# A nanobody against a Leisingera aquaemixtae cupin

The starting design was a 117-residue nanobody, modelled on a cupin domain-containing protein from Leisingera aquaemixtae, possibly just one domain of it.

Target: MPQQGCVEVQNDQFGKEHPWHQHDTDETIVVLNGQLLFYWEGGEAICKSGDVIELPRGVRHGSKASFGDVQYLISFANVDFAR

Starting design: EVQLVESGGGLVQPGGSLRLSCVGSGRITDNHVLGWYRQAPGQEPEFLARIFPLDVTIYADSVKGRFTISRDLAKSTVYLQMDYLKPEDTAVYYCNAINIVTKTEAWGQGTQVTVSS

Co-folded model of the target and the binder:
Amino acid sequence: MPQQGCVEVQNDQFGKEHPWHQHDTDETIVVLNGQLLFYWEGGEAICKSGDVIELPRGVRHGSKASFGDVQYLISFANVDFAR
Amino acid sequence: EVQLVESGGGLVQPGGSLRLSCVGSGRITDNHVLGWYRQAPGQEPEFLARIFPLDVTIYADSVKGRFTISRDLAKSTVYLQMDYLKPEDTAVYYCNAINIVTKTEAWGQGTQVTVSS
């Protein structure tokens, strides 16, 4: 029986940045409100409400709330029972 | 807060279809992220599908094209339409709801789906 959440809610205030990093898991990011500057080694994009970012494991990236507060969700395929 | 109850599981022939329903005791709104998982005996839990606010959907590669998640907010219900079922789809299926405002999470108790020749 799953014991913990598979979606993480992020409410980043204007100016908040998650600089260059990577994950061991595949993730999907869904922007709900506001705009998120998302960047990777090949470029950058401004992601807005309703946009989906497919993020394979090991891809270096970062994000910044460059245009005001932003709300987005991080969706995990794997269920983490240890959390 | 929200309690979830799955239904619609059962025995089905290979190639058949089933529609699972998951009803929330409280109101399911566009503040909820809804999803389906399954777990077969001796296997790790497997993500199947998720529907987000604004009706954004994602699917696991293993079920893409065969399974469809949808929701009816007026009925506080999320659905999983499963087509072209195979014996390897046999599992207990769970629905999940996450309220993105309260950050509360709920899981159903599961419904058994058995696909047998």

Numbering runs sequentially along each chain, without an antibody scheme, and residues are the nanobody's unless marked as the target's. However believable they look, all structures and binding effects here were computed, never measured.

CDR2 lay across the target's strands, with F52 on target V30, L73 and S75, P53 on target L32, V56 on target V30 and G50, and I58 on target T28. R50 rested against target C6 and V7 and hydrogen-bonded to target S75 and the target F76 backbone. In CDR3, I98 met target V7, and I100 met target V9 and L73. Framework residues Y37, P45, F47 and W107 touched target V79, F81, A77 and P2, respectively.

## CDR2 and the target's strands

The mutant combining L54->E and V56->F was computed to be strongly unfavorable. L54 had grazed target L32, S49 and G50, and V56 had sat against target V30 and G50. The mutant could not be placed reliably, so crowding by the new ring was only one possible cause.

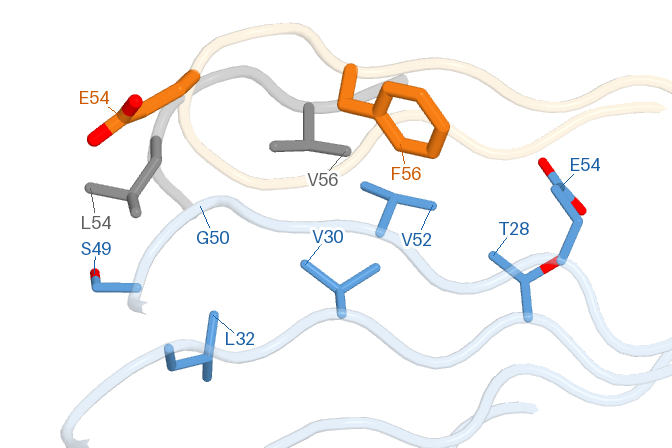
V56->F and L54->E near target V30, L32, S49 and G50, with old side chains gray, new ones orange and target residues blue. Each close-up shows one of several predicted models, with close polar atoms joined by dashes; the discussion ignores those that don't recur across predictions.

P53->A with I58->L was predicted to destabilize the complex greatly. No dependable pose remained to show what became of the contacts with target L32 and T28. Both mutations were nonpolar, suggesting that proline's rigidity or isoleucine's shape mattered.

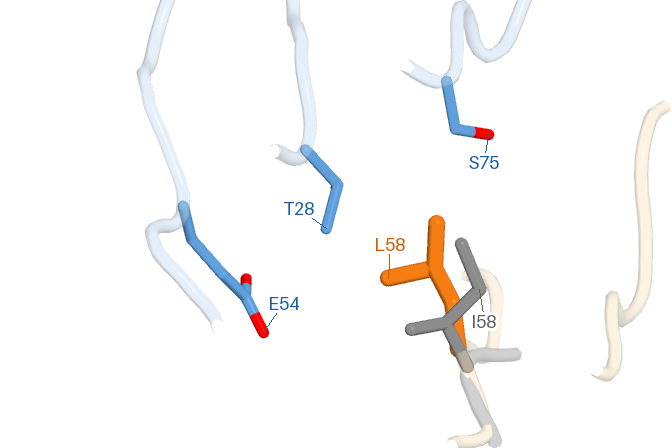
I58->L beside target T28, E54 and S75.

Together, P53->D, L54->A and N99->D were computed to be highly unfavorable. The binding mode became uncertain. N99 had made no lasting contact, but P53->D put a charge where proline had covered target L32, a plausible though unisolated cost.

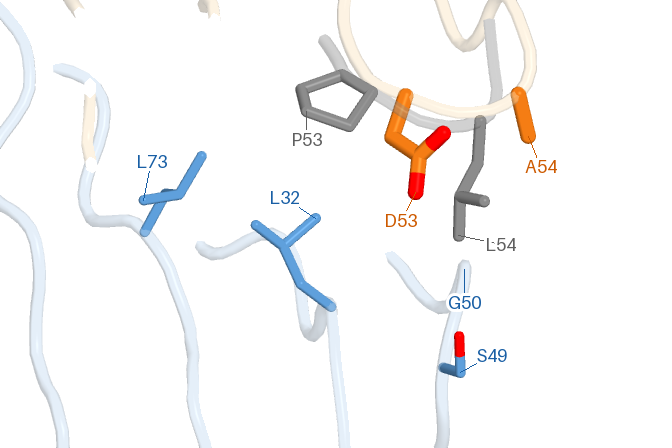
L54->A and P53->D near target L32, S49 and G50, overlaid on the earlier design's pose.

## Around target V7 and T28

V33->L, in CDR1, was predicted to destabilize the complex. Valine had only brushed target V7 and L73, yet leucine left no trustworthy pose. The position may have had little room for a longer side chain.

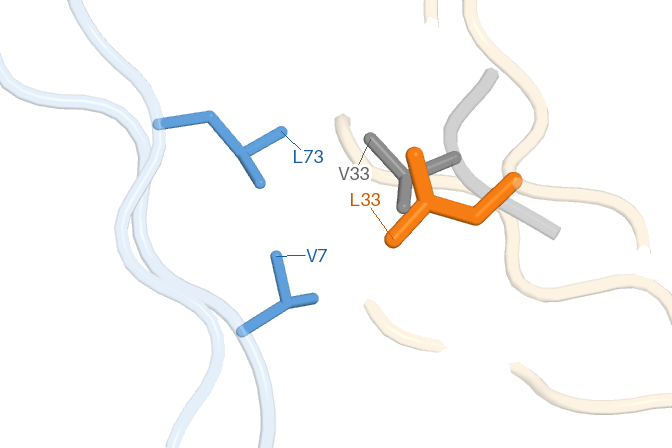
V33->L beside target V7 and L73.

A large destabilization was predicted for V33->Y, I58->H and I98->W together. Rings replaced aliphatic side chains facing target V7, L73 and T28, and the nanobody found no clear placement. Excess bulk was a reasonable guess.

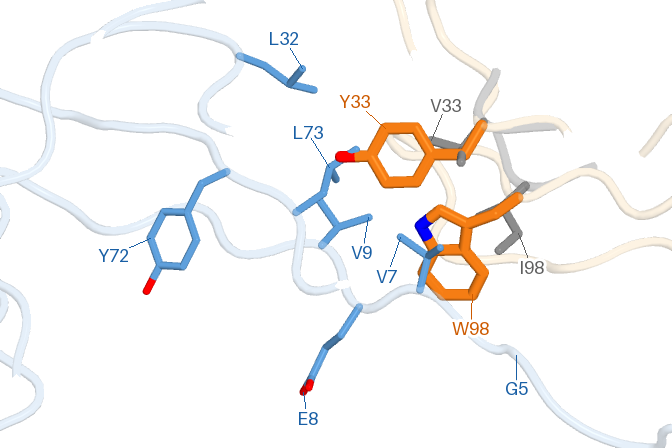
V33->Y and I98->W near target G5, V7, V9 and L73, superimposed on the earlier design's pose.

I58->W with N96->L was also computed to be very unfavorable. I58 had leaned on target T28, while N96 had scarcely reached target C6. Without a reliable pose, the cost of the indole could not be separated from that of losing the amide.

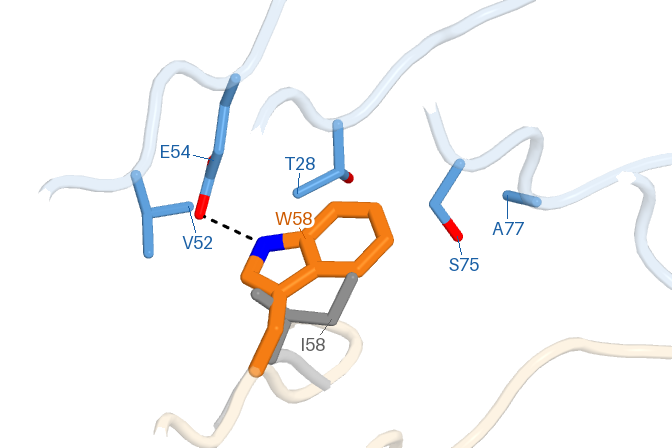
I58->W among target T28, V52, E54, S75 and A77.

The combination of R50->L, L54->M and K103->H was predicted to destabilize the complex. M54 settled against target L32 and S49, and H103 lay on target V9 and hydrogen-bonded to target N11. V33 and Y37 gained contacts too. However, L50 kept only target V7, giving up target C6 and the hydrogen bonds to target S75 and F76, and F52 lost target S75. Arginine's polar contacts may have been worth more than the gains.

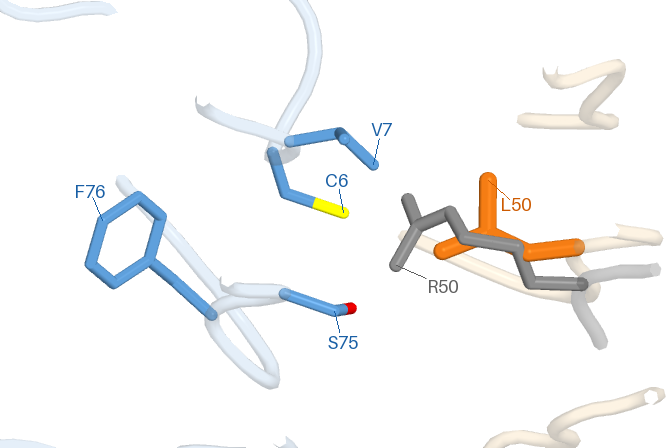
R50->L beside target C6, V7, S75 and F76.

## The patch at target V30, L73 and S75

F52->D was computed to be strongly unfavorable. The ring had covered target V30, L73 and S75, and no convincing pose survived its removal. A small carboxylate was presumably a poor partner for this largely nonpolar surface.

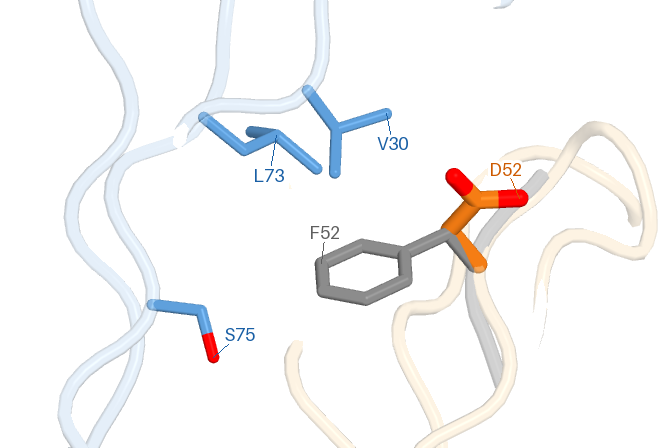
F52->D at target V30, L73 and S75, laid over the earlier design's pose.

Pairing F52->W with N96->A was predicted to destabilize the complex severely. The pose was unresolved although position 52 stayed aromatic. Tryptophan may have been too large for the patch, or the amide near target C6 may have been missed.

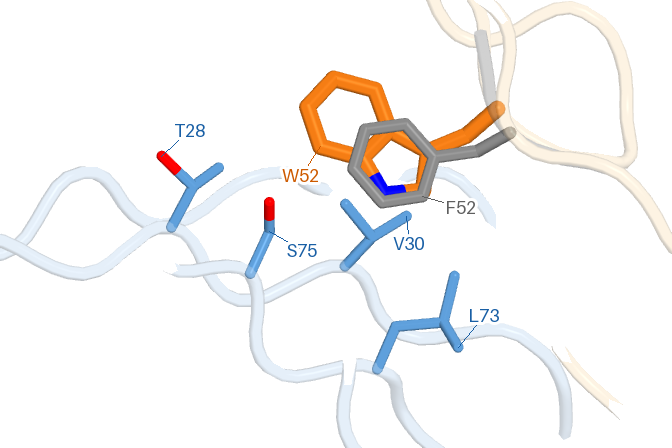
F52->W near target T28, V30, L73 and S75.

F52->P alone was likewise computed to be highly unfavorable. The mutant had no well-defined placement. Proline lacks phenylalanine's reach and restricts the backbone, so nonpolar character by itself was apparently insufficient.

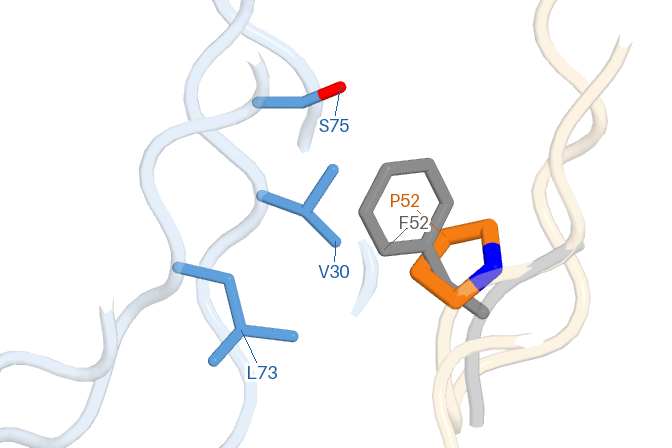
F52->P at target V30, L73 and S75, shown on the earlier design's pose.

## CDR2, CDR3 and neighboring positions

V56->I with I100->Y was predicted to stabilize the complex, and this mutant replaced the start as the working design. I56 kept valine's contacts with target V30 and G50. Y100 retained target V9 and L73 and extended to target L32, while I98 picked up target C6. Wider coverage by the ring was a likely benefit, though neither mutation was tested alone.

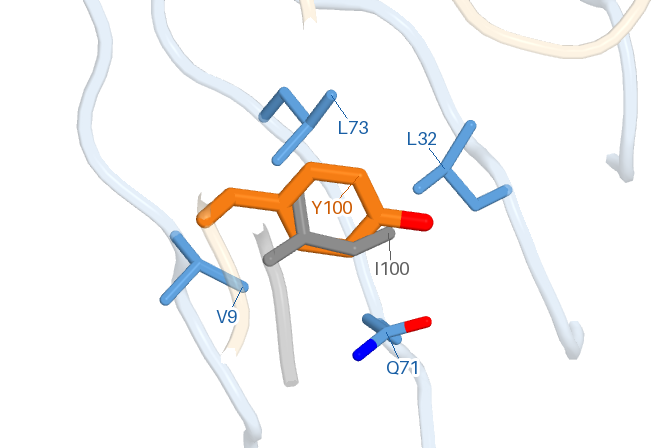
I100->Y among target V9, L32, Q71 and L73.

On that background, I58->Y was computed to be unfavorable. Tyrosine contacted target A77 instead of target T28, while R50 lost target V7 and I98 lost target C6. The larger side chain seemed to disturb packing beyond its own site.

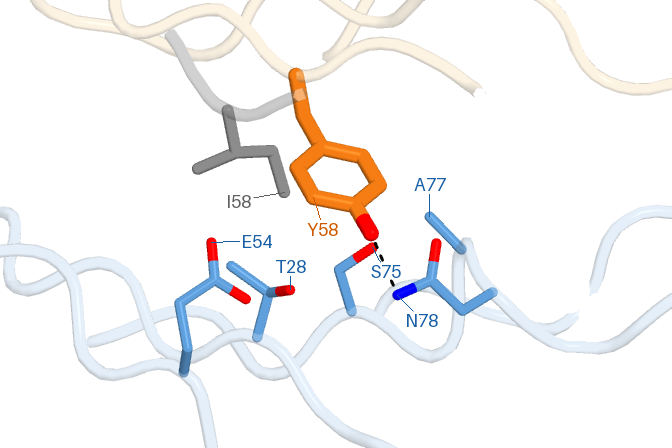
I58->Y near target T28, S75, A77 and N78.

F52->I, I58->G and Y100->K together were predicted to destabilize the complex heavily. Two rings and the side chain on target T28 disappeared at once, and the pose became unreliable. Lost nonpolar packing probably contributed.

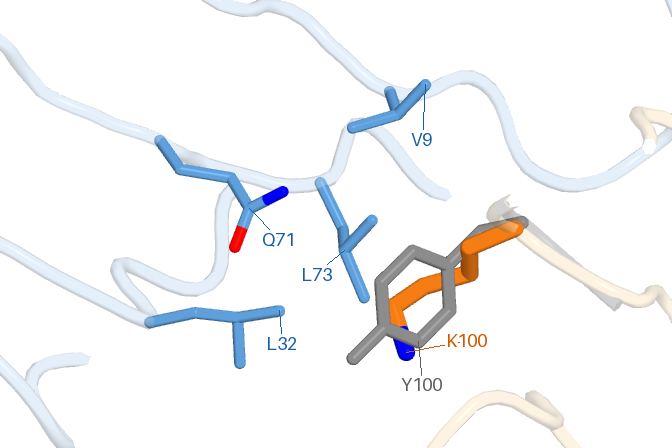
Y100->K near target V9, L32, Q71 and L73, overlaid on the earlier design's pose.

I28->L was computed to be essentially neutral and was not kept. Neither side chain at this CDR1 position touched the target consistently.

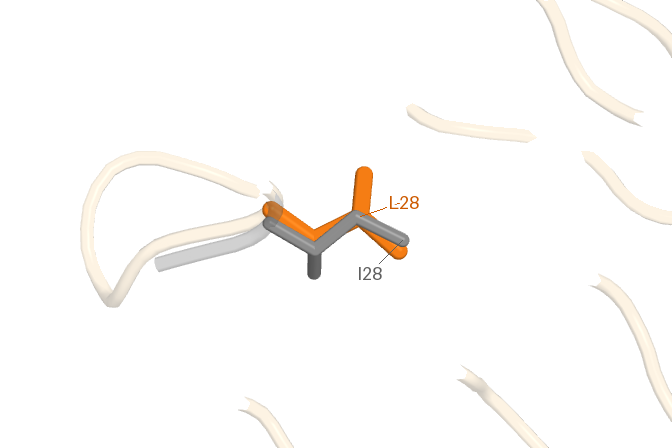
I28->L, with no target residue close enough to be drawn.

## The target's N-terminal segment and the surface around its L32

Y100->D with E105->N was computed to be very unfavorable. E105 had only skimmed target G5 and C6, whereas Y100 had spanned target V9, L32 and L73. No credible pose emerged, perhaps because aspartate was ill suited to those hydrocarbon side chains.

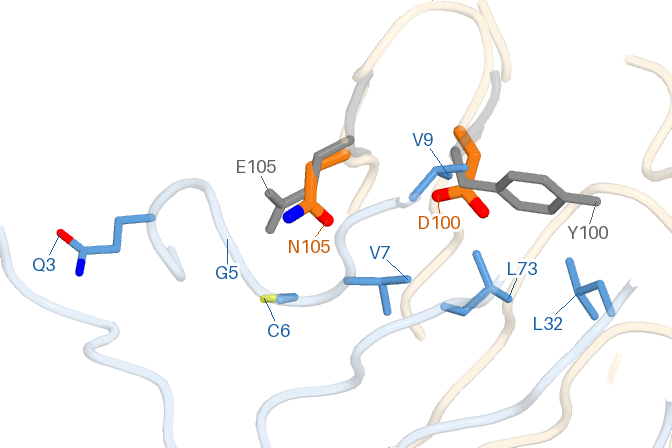
Y100->D and E105->N near target G5, C6, V9, L32 and L73.

E105->F was predicted to stabilize the complex and joined the working design. Where glutamate had made only glancing contact, the ring lay along target Q3, Q4 and G5. Y37 also gained packing on target A77 and a hydrogen bond to the target F76 backbone. A flat, uncharged side chain appeared to give the target's N-terminal loop a better surface to rest on.

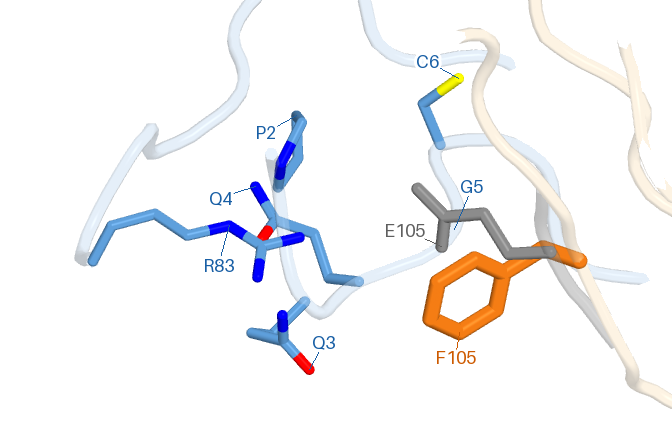
E105->F alongside target P2, Q3, Q4, G5 and C6.

For I98->M, the computed effect was unfavorable. Methionine held target V7 but lost target C6. A compact, beta-branched side chain may have fitted here better than a long, flexible one.

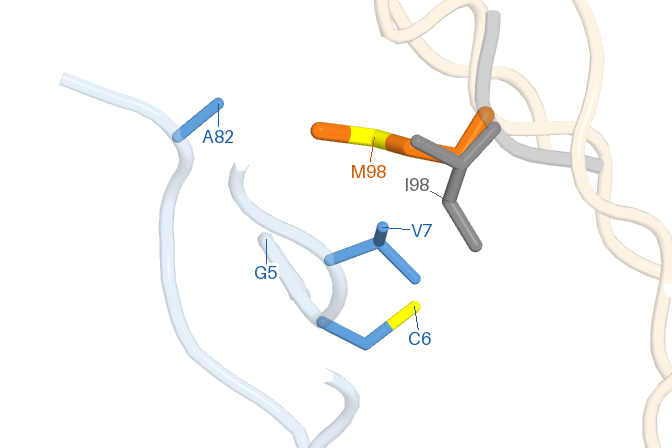
I98->M near target G5, C6 and V7.

L54->N with Y100->H was predicted to destabilize the complex sharply. L54 had been only loosely against target S49 and G50, and the mutant's placement was uncertain. The smaller, more polar histidine may have covered target V9, L32 and L73 poorly, but its effect was not isolated.

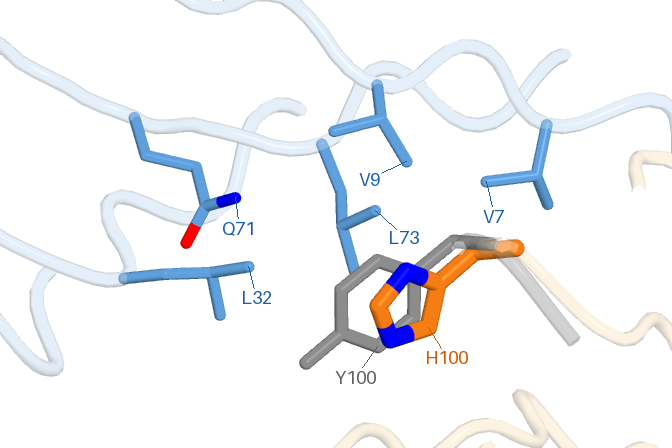
Y100->H near target V7, V9, L32, Q71 and L73.

L54->K, I98->V and K103->D together were computed to be favorable, and all entered the working design. K54 turned a marginal contact into hydrogen bonds with target S49 and the target L32 backbone. V98 kept target V7 and exchanged target C6 for target G5, while D103 lacked even lysine's faint contact with target V9. N96 gained a hydrogen bond to the target G5 backbone, and W107 reached target C6. These gains apparently outweighed Y37 losing target A77 and R50 losing its bond to the target F76 backbone, though no single mutation could be credited.

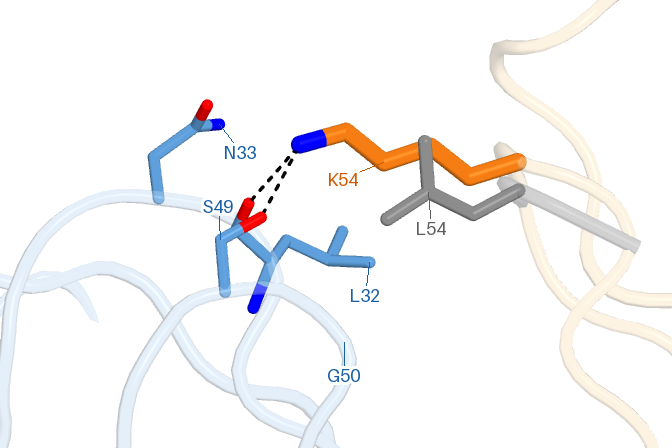
L54->K near target L32, N33, S49 and G50.

## The whole interface

That mutant was the best overall, carrying L54->K, V56->I, I98->V, I100->Y, K103->D and E105->F. Its interface was modelled with confidence, and it was predicted to form a far more stable complex than the start.

Final design: EVQLVESGGGLVQPGGSLRLSCVGSGRITDNHVLGWYRQAPGQEPEFLARIFPKDITIYADSVKGRFTISRDLAKSTVYLQMDYLKPEDTAVYYCNAVNYVTDTFAWGQGTQVTVSS

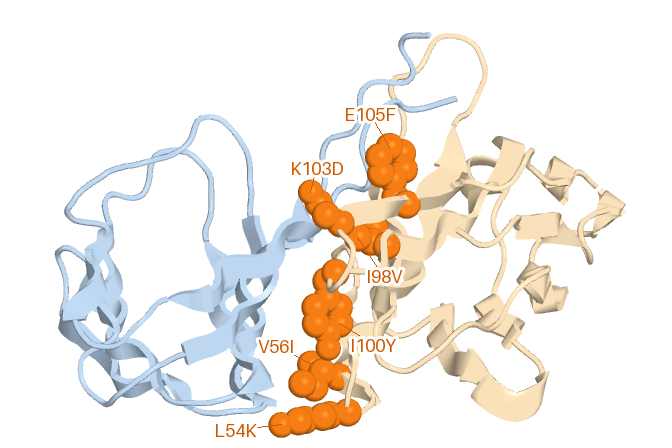
The final complex, with the target pale blue, the nanobody pale orange and side chains that differ from the start as orange spheres.

The predictions favored broad nonpolar coverage of the target's strands: phenylalanine at 52 over target V30, L73 and S75, and tyrosine at 100 over target V9, L32 and L73. Around those rings they favored compact side chains, with valine at 33 and 98 against target V7, proline at 53 on target L32, and isoleucine at 56 and 58 by target V30 and T28.

The favored polar contacts came from long hydrogen-bond donors, R50 to target S75 and K54 to target S49 and the target L32 backbone. The target's N-terminal loop was best served by an aromatic at 105, alongside N96 and W107, while Y37, P45 and F47 held its C-terminal stretch.

The predictions argued against replacing F52, enlarging 33 or 58, lengthening 98, or placing charges at 52, 53 or 100. The evidence for 53 and 100, like that for R50 and K54, came only from combined mutations and was therefore less certain.